Substitution Analysis of a Three-Helix-Face Minibinder Against a Four-Helix Bundle Copper-Binding Protein

The target was a four-helix bundle copper-binding protein from Lewinellaceae, of which the sequence used may be a single domain. The binder was a 79-residue minibinder. Every pose and every effect described here was computed, the effects by comparing how a structure prediction model scored each interface; nothing was measured.

Target sequence: MPAPITPAYTEYLVRCRACLGMCRHCLEETTPEEACHESLPDVILALEVATILIELRSEEAYDKLRSCAEACAFSATNWEEYAHPFTRQCASACRMVFDYWCANADTISTIC

Starting design: MSEISKELESLYQEVVEAIKNDESKEKLKELYKKSSELKRKYIFESEGDGYMLLAVRARFAIINPKKREEFLKWVEENQ

The predicted pose of the binder on its target:
Amino acid sequence: MPAPITPAYTEYLVRCRACLGMCRHCLEETTPEEACHESLPDVILALEVATILIELRSEEAYDKLRSCAEACAFSATNWEEYAHPFTRQCASACRMVFDYWCANADTISTIC
Amino acid sequence: MSEISKELESLYQEVVEAIKNDESKEKLKELYKKSSELKRKYIFESEGDGYMLLAVRARFAIINPKKREEFLKWVEENQ
Repeated sequence: MPAPITPAYTEYLVRCRACLGMCRHCLEETTPEEACHESLPDVILALEVATILIELRSEEAYDKLRSCAEACAFSATNWEEYAHPFTRQCASACRMVFDYWCANADTISTIC
Repeated sequence: MSEISKELESLYQEVVEAIKNDESKEKLKELYKKSSELKRKYIFESEGDGYMLLAVRARFAIINPKKREEFLKWVEENQ
């Protein structure tokens, strides 16, 4: 059995999974002609990578978590300009990923 | 530098240059699609780590021309 993921990384993972579900839902409910639709795949990929690396206990997870959190914050700021109901939900979920990262980055340097 | 790292760097440099040169949105989307397909293939490699945020920022710059100056400044400051 692989070692348990630390609580700090578990809390990040929970937020990433919630955000990922919201972003995938938004992608399903929007059309390719909408700017918000075009911006979702890259954030979805960032969240997927972060999630997978945590699940794999990868030593490279930390840097991907930083990049993912920054991608989430950047996307949230841009989506707030679009004023779509689904992107507001996505922005909120992405803000939660970023906020957790900012509050805990100094204490989550080791995954296990 | 690995083959993967060279391919990713070359494609994203091409995307950045196309944005800098104000290429058509259709051209930018095509180049970005190629870059994203390659990135998705290799994103879990350590060499792919540096392209996650770049990809997200490039996408928003392609979508919204008003974000391009900010994007190019970010690229310079992060390279």

In the predicted complex, the starting binder lay across helical surface of the target, using its helices 2 and 3 and the loop between them. At one end, binder F60 packed on target S39, F74, S75, N78 and W79, with binder I63 nearby on A35, E38 and S39. In the middle, binder V56 and R59 met target D42. At the other end, binder I43, F44 and M52 covered a nonpolar patch that included target V49. Charged pairs lay around these contacts: binder K29 with target E38, R59 with D42, D49 with K64, and K67 with E81. This design was the first baseline, and each mutant was compared with the best design reached before it.

1. The first mutant carried the substitution R57M. In the baseline, R57 sat on binder helix 3 and packed on the ring of target F74. Binding affinity following R57M was predicted to be much lower, and the baseline was retained. The model placed the mutant without confidence, so no new contacts could be read. Methionine is also long and flexible, so the loss of arginine's positive charge may be what mattered, although no charged partner was seen.

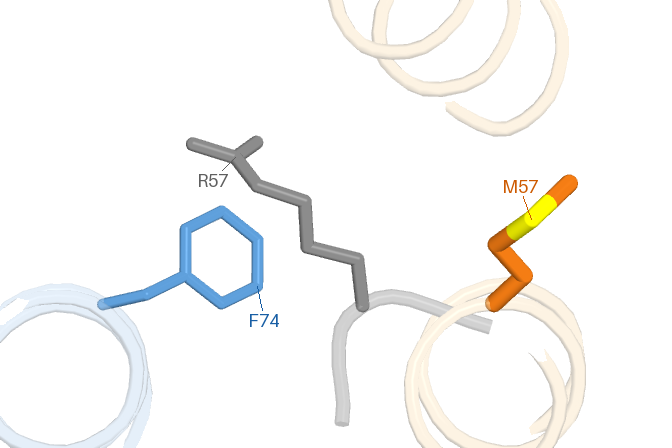
Close-up of R57M with target F74, the variant laid onto the earlier design's pose; the old side chain is gray, the new one orange and the target blue. The close-ups each come from a single predicted structure, whose polar contacts are dashed; the text counts only contacts that most of the models share.

2. The second mutant combined I43V/L54K. Binder I43, in the loop before helix 3, packed on target V49 and made a backbone hydrogen bond to K64; L54, on helix 3, had no steady target contact. I43V/L54K is best thought of as a severe predicted downgrade to binding, and the baseline stood. No reliable pose was obtained. Valine is smaller than isoleucine and would be expected to cover less of V49, but the pair was not separated, and L54K may have contributed.

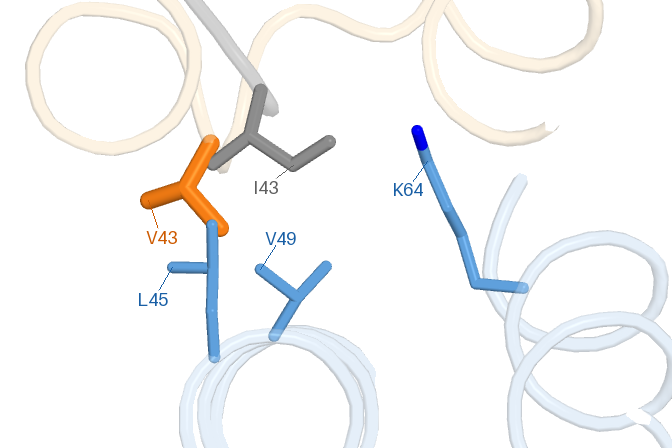
Close-up of I43V with target L45, V49 and K64, the variant laid onto the earlier design's pose.

3. The third mutant combined M52F/N64D. Binder M52, on helix 3, packed on target A46, V49, S67 and C68, while N64, in the loop after that helix, only grazed E81. Were the binder to take on M52F/N64D, the predicted result would be essentially no change in binding, and the baseline was not replaced. F52 kept only its contact with A46, and D64 had no steady contact. Binder E45 gained a backbone hydrogen bond to K64 and K67 one to N78, which may have offset the lost packing.

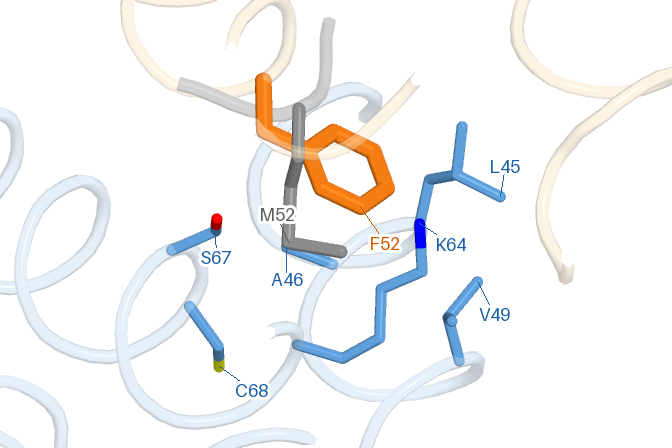
Close-up of M52F with target L45, A46, V49, K64, S67 and C68.

4. The fourth mutant combined I43M/D49T. Binder I43 packed on target V49 and made its backbone hydrogen bond to K64. Binder D49, on helix 3, formed a salt bridge with K64 but also lay close to D63, which carries the same negative charge. The engagement of the I43M/D49T variant with the target was predicted to intensify, and this mutant became the baseline. M43 kept the earlier contacts and added packing on L45. T49 packed on D63 and K64, with hydrogen bonds to K64 and, through its backbone, to S67. Removing the repulsion from D63 probably helped, though the two substitutions were made together.

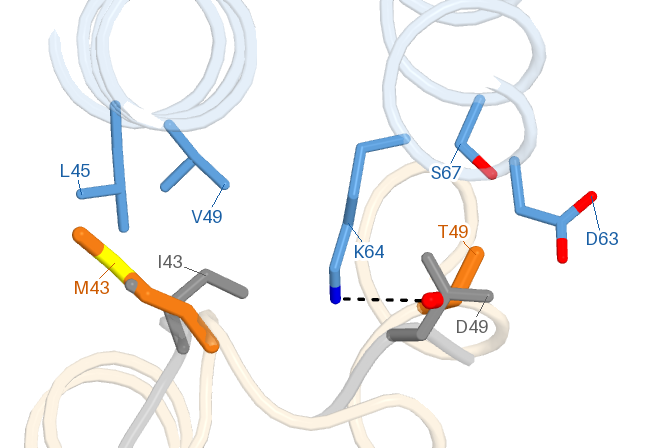
Close-up of I43M/D49T with target L45, V49, D63, K64 and S67.

5. The fifth mutant combined Y32I/I63E. Binder Y32, on helix 2, packed on target D42 and hydrogen-bonded to it; I63, on helix 3, packed on A35, E38 and S39. Binding affinity following Y32I/I63E was predicted to be lower, and the baseline was kept. I32 had no steady contact, and E63 retained only E38 and S39. Binder R40 gained a salt bridge with E48, but M43 lost its contacts with L45 and K64. Setting a glutamate against target E38 brings like charges together, a plausible cost, although the share of each substitution is unknown.

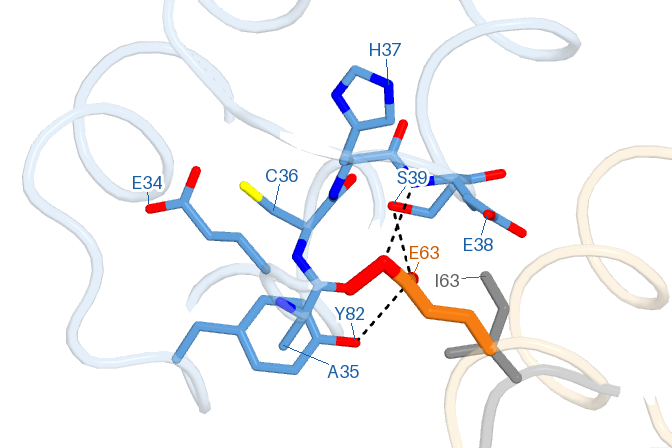
Close-up of I63E with target E34, A35, C36, H37, E38, S39 and Y82.

6. The sixth mutant combined M43Y/F60L. Binder M43 packed on target L45 and V49, with a backbone hydrogen bond to K64, and F60, on helix 3, packed on S39, F74, S75, N78 and W79. M43Y/F60L can be thought of as a large predicted downgrade to binding, and the baseline remained. The model settled on no dependable arrangement. Leucine lacks the aromatic ring that F60 set against F74 and W79, which may account for part of the loss; M43Y could account for the rest.

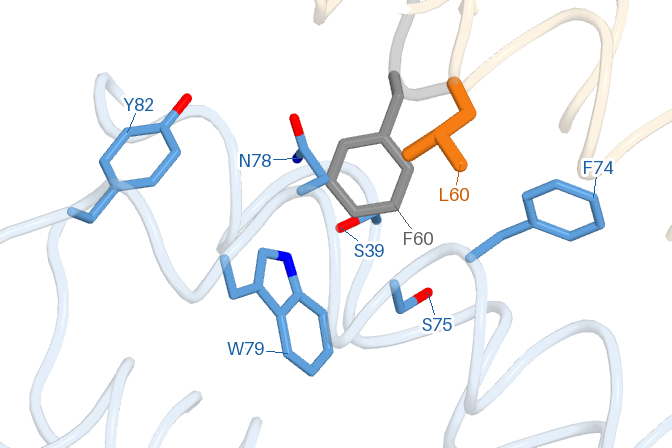
Close-up of F60L with target S39, F74, S75, N78, W79 and Y82.

7. The seventh mutant carried N64D alone. Binder N64, in the loop after helix 3, made no steady contact with the target in this baseline. Were the binder to take on N64D, the predicted result would be a heavy loss of binding, so the baseline went unchanged. The pose was too uncertain to interpret. The contacts do not explain this result, particularly as the same substitution, paired with M52F, had cost almost nothing in the starting design.

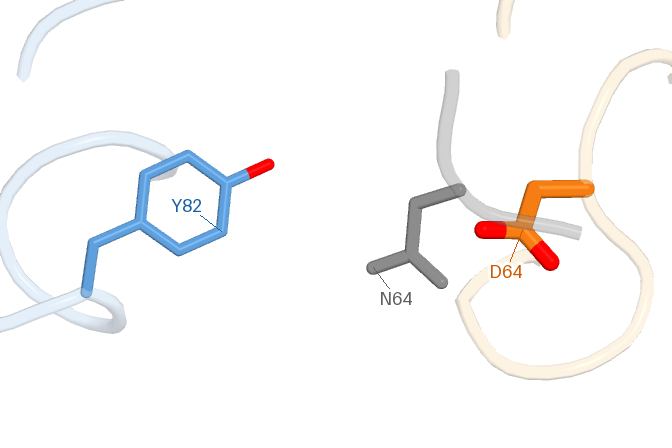
Close-up of N64D with target Y82, the variant laid onto the earlier design's pose.

8. The eighth mutant carried T49D, restoring the starting residue at that position. Binder T49 packed on target D63 and K64, hydrogen-bonded to K64, and made a backbone hydrogen bond to S67. The engagement of the T49D variant was predicted to fade, and the baseline was kept. D49 regained its salt bridge with K64 but again lay near D63, and the backbone bond to S67 was gone. The attraction to K64 was probably offset by repulsion from D63, which a neutral threonine avoids.

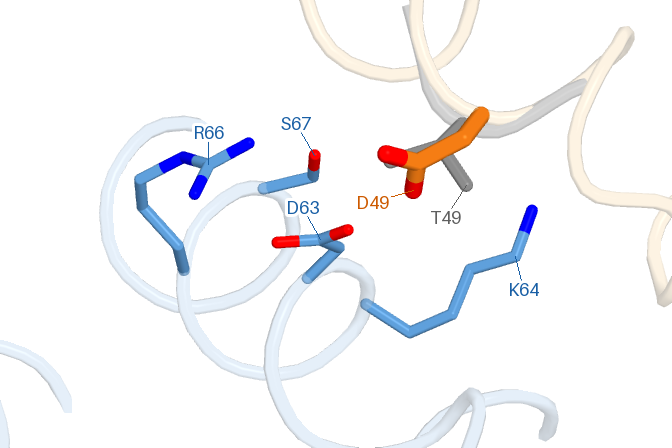
Close-up of T49D with target D63, K64, R66 and S67.

9. The ninth mutant combined G48S/V56F. Binder G48, at the start of helix 3, only brushed target K64, while V56, further along that helix, packed on D42, V43 and A71. Binding affinity following G48S/V56F was predicted to be lower, and the baseline was retained. S48 gained a hydrogen bond to K64, and F56 touched the same three residues as valine had. Contacts weakened elsewhere, however: M52 lost A46 and C68, and I63 lost S39. The bulk of phenylalanine may have disturbed the neighboring packing, though G48S cannot be excluded.

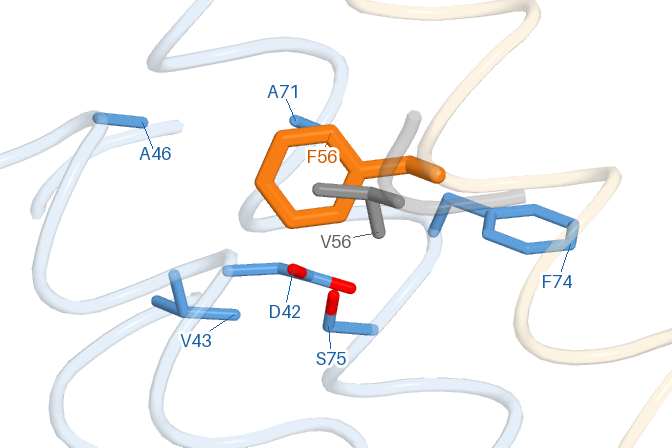
Close-up of V56F with target D42, V43, A46, A71, F74 and S75.

10. The tenth mutant combined Y32K/M52E. Binder Y32 packed on and hydrogen-bonded to target D42; M52 packed on A46, V49, S67 and C68. Y32K/M52E can be regarded as a predicted upgrade to binding, and this mutant became the baseline. K32 made no steady contact, whereas E52 kept A46 and S67 and formed a salt bridge with K64. Binder R40 gained a salt bridge with E48, and R59 a hydrogen bond to the backbone of E38. The opposite charges of E52 and K64 offer a likely reason, but the two substitutions were not tested apart.

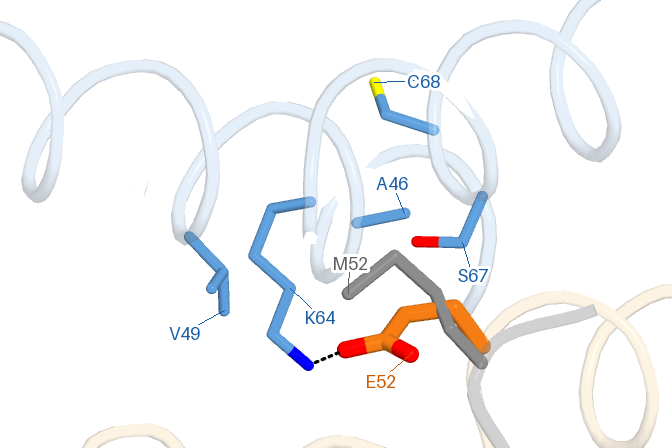
Close-up of M52E with target A46, V49, K64, S67 and C68.

11. The eleventh mutant carried F60H. Binder F60 now packed on target S39, F74, S75, N78, W79 and Y82. Were the binder to take on F60H, the predicted result would be a large loss of binding, and the baseline held. No trustworthy pose emerged. Histidine is aromatic, but it is smaller and more polar than phenylalanine, and so probably suits a pocket rich in aromatic rings less well.

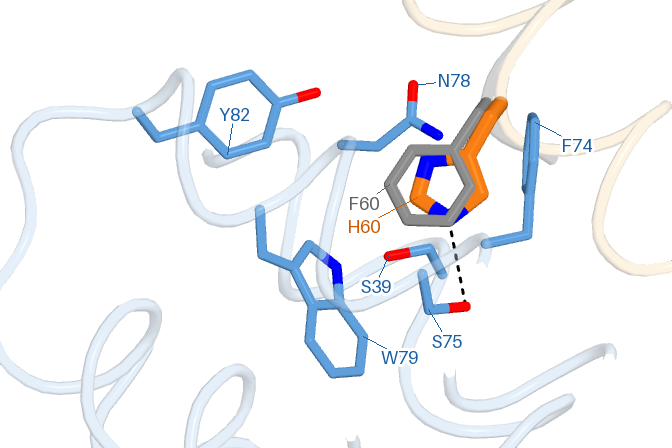
Close-up of F60H with target S39, F74, S75, N78, W79 and Y82.

12. The twelfth mutant carried V56A. Binder V56 packed on target D42, V43 and A71 at the center of helix 3. The engagement of the V56A variant was predicted to fade strongly, and the baseline was kept. A56 made only marginal contact with A71 and F74. Binder R40 lost its salt bridge with E48, A55 its packing on D42, and R59 its bond to the backbone of E38. Alanine is probably too small to fill the space that valine occupied.

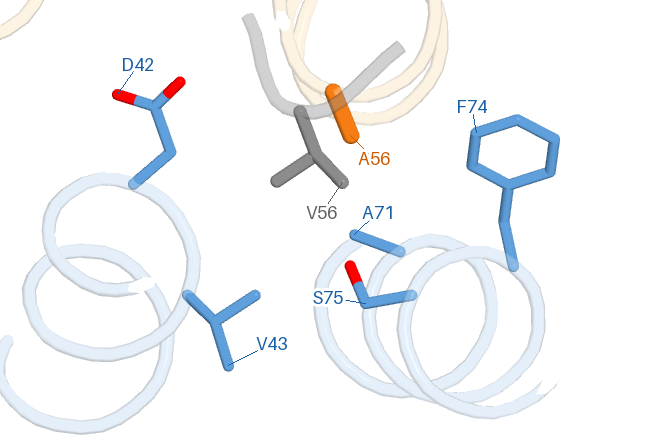
Close-up of V56A with target D42, V43, A71, F74 and S75.

13. The thirteenth mutant combined L53S/F60L. Binder L53, on helix 3, packed on target E70 and F74, and F60 on S39, F74, S75, N78, W79 and Y82. Binding affinity following L53S/F60L was predicted to be far lower, and the baseline was unchanged. The complex could not be placed with confidence. Both substitutions reduce nonpolar surface, and F60L also removes a ring, so less packing around F74 is a reasonable explanation, not divisible between them.

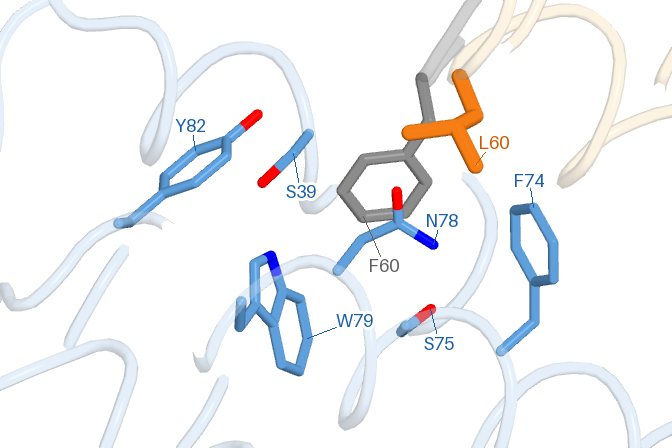
Close-up of F60L with target S39, F74, S75, N78, W79 and Y82, the variant laid onto the earlier design's pose.

14. The fourteenth mutant carried R40Y. Binder R40, on helix 2, packed on target L45 and formed a salt bridge with E48. R40Y is best considered a predicted downgrade to binding, and the baseline was retained. Y40 still packed on L45, and E52 gained a hydrogen bond to S67, but the salt bridge was lost, as was the bond from R59 to the backbone of E38. Tyrosine, being uncharged, cannot replace arginine's attraction to E48.

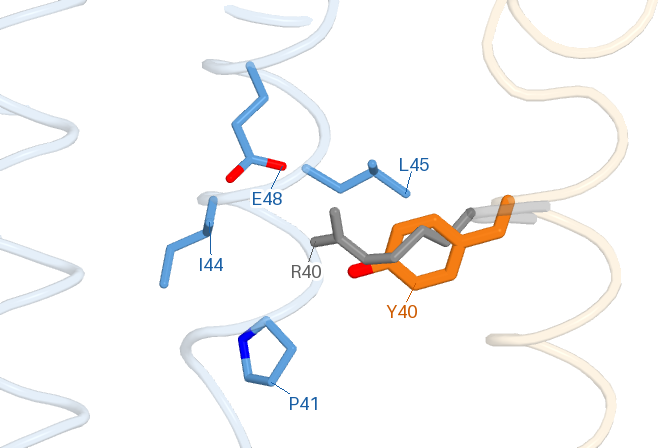
Close-up of R40Y with target P41, I44, L45 and E48.

15. The fifteenth mutant carried K39N. Binder K39, on helix 2, packed on target L45. Were the binder to take on K39N, the predicted result would be an improvement in binding, and this mutant became the baseline. N39 scarcely reached L45, while E52 gained a hydrogen bond to S67 and R59 shifted its packing from P41 and D42 to E38. The contacts explain this only in part; a lysine against a nonpolar leucine may simply have been worth little.

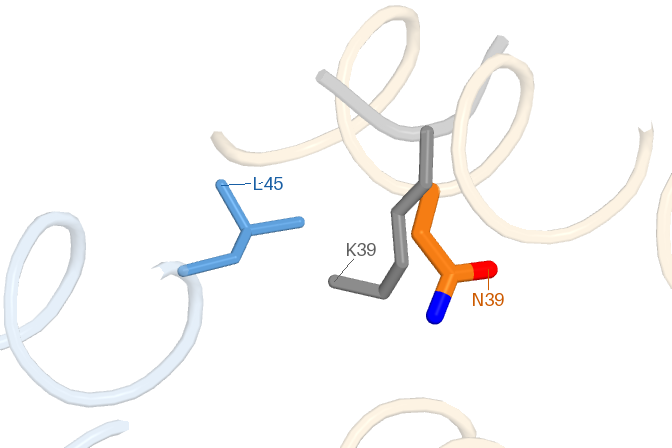
Close-up of K39N with target L45.

16. The sixteenth mutant combined N39F/L53K. Binder N39 barely met target L45, and L53 packed on E70 and A71. The engagement of the N39F/L53K variant was predicted to fade greatly, and the baseline stood. F39 packed on L45, and K53 formed a salt bridge with E70, yet R40 lost both L45 and E48, and E45 lost its backbone bond to K64. The larger F39 may have displaced R40 from their shared neighbor L45, but the effect of L53K was not isolated.

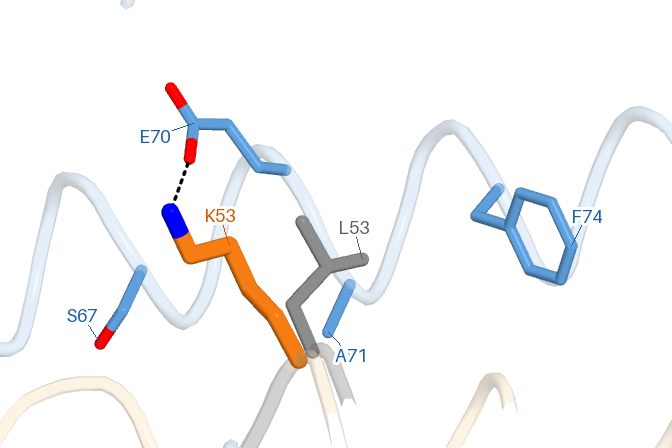
Close-up of L53K with target S67, E70, A71 and F74.

17. The seventeenth mutant combined F44Y/F60H. Binder F44, in the loop, packed on target I52 and L53, and F60 on S39, F74, S75, N78, W79 and Y82. Binding affinity following F44Y/F60H was predicted to be much lower, and the baseline was kept. The binder adopted a different pose, in which Y44 had no steady contact and H60 met I52, E55 and L56, with a hydrogen bond to E55. Both substitutions add polarity at nonpolar contacts, which may have weakened the original placement.

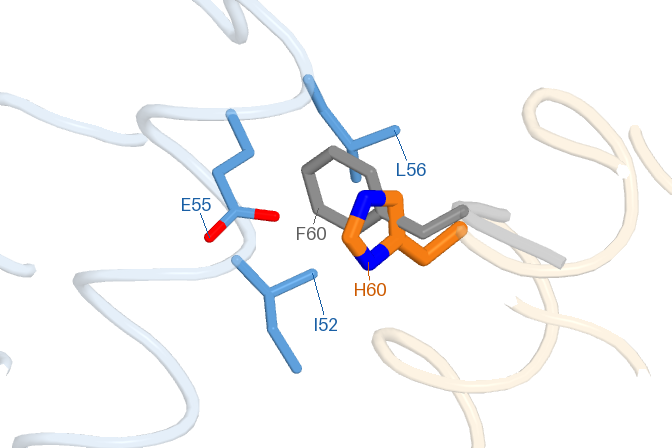
Close-up of F60H with target I52, E55 and L56, the old binder laid onto the new pose.

18. The eighteenth mutant carried E52F. Binder E52 packed on target A46 and S67, formed a salt bridge with K64, and hydrogen-bonded to S67. E52F can be thought of as a predicted upgrade to binding, and this mutant became the baseline. F52 gave up the polar bonds but packed on L45, A46, V49 and K64, while M43 regained L45 and F44 regained V49. The broad nonpolar ring probably suited this patch better than a charged side chain did.

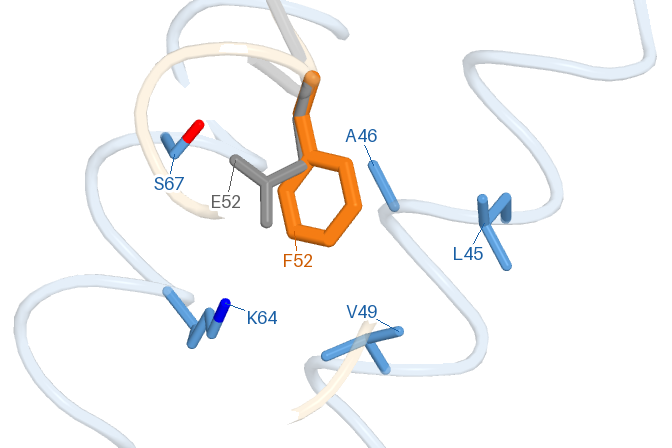
Close-up of E52F with target L45, A46, V49, K64 and S67.

19. The nineteenth mutant combined S46T/A55L. Binder S46, near the start of helix 3, had no steady contact, and A55 packed on target D42. Were the binder to take on S46T/A55L, the predicted result would be a loss of binding, and the baseline was retained. T46 gained a hydrogen bond to E60, but L55 lost D42, and the bonds from S36 to D42 and from R40 to E48 disappeared. Leucine may be too bulky beside D42, though the substitutions were not separated.

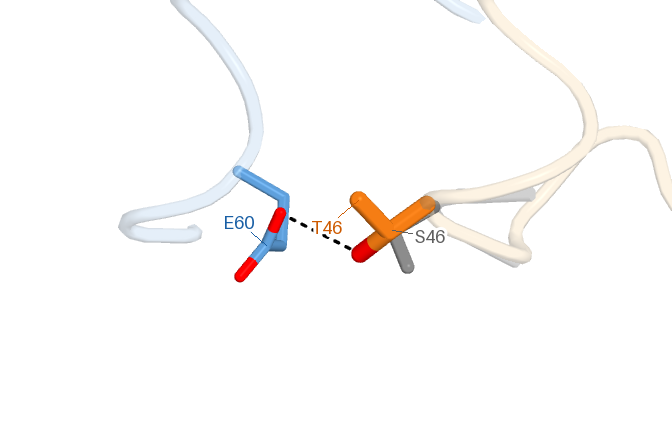
Close-up of S46T with target E60.

The best design overall was therefore the eighteenth mutant, which differed from the start by Y32K, K39N, I43M, D49T and M52F. Its binding was predicted to be far stronger than that of the starting design, and its pose was predicted with confidence.

Final design: MSEISKELESLYQEVVEAIKNDESKEKLKELKKKSSELNRKYMFESEGTGYFLLAVRARFAIINPKKREEFLKWVEENQ

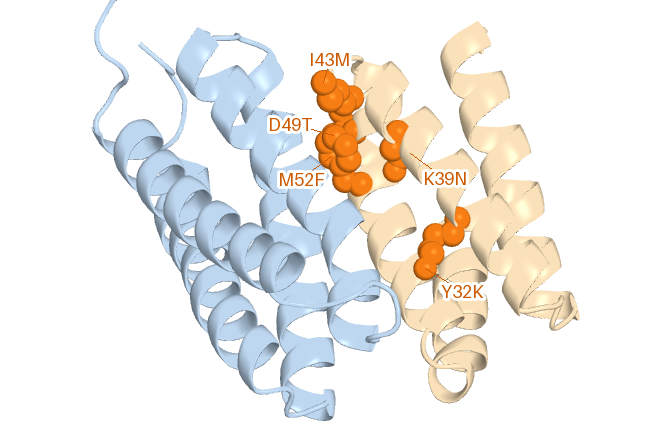
The whole final complex, with the target pale blue, the binder pale orange, and the side chains that differ from the start shown as orange spheres.

Taken together, the predictions favor a binder that sets a nonpolar helix face against this target and keeps its charges at the edges. Binder position 60 calls for phenylalanine, within the group formed by target F74, W79 and Y82: histidine alone was heavily penalized, and leucine fared badly in both of its pairings. Position 56 favors valine, since alanine was clearly too little and phenylalanine, tested only with G48S, gave no gain. Position 53 appears to want leucine, although its polar replacements were always tested in pairs.

Around target L45, A46 and V49, the predictions favor phenylalanine at position 52 and methionine at 43. The value of phenylalanine depended on context, as it brought no gain in the starting design when paired with N64D, and that of methionine was never isolated from D49T. At position 49, beside both D63 and K64, a neutral threonine is preferred to aspartate. Arginine is favored at position 40, where it can reach E48, and at 57, against F74.

What the predictions advise against is negative charge near target D63 or, more tentatively, E38; polar side chains in the F74 pocket; and added bulk at positions 55 and 56, where the evidence comes from paired substitutions. Position 39 did better with asparagine than with lysine, and position 64 is best left as asparagine, for reasons the contacts do not reveal.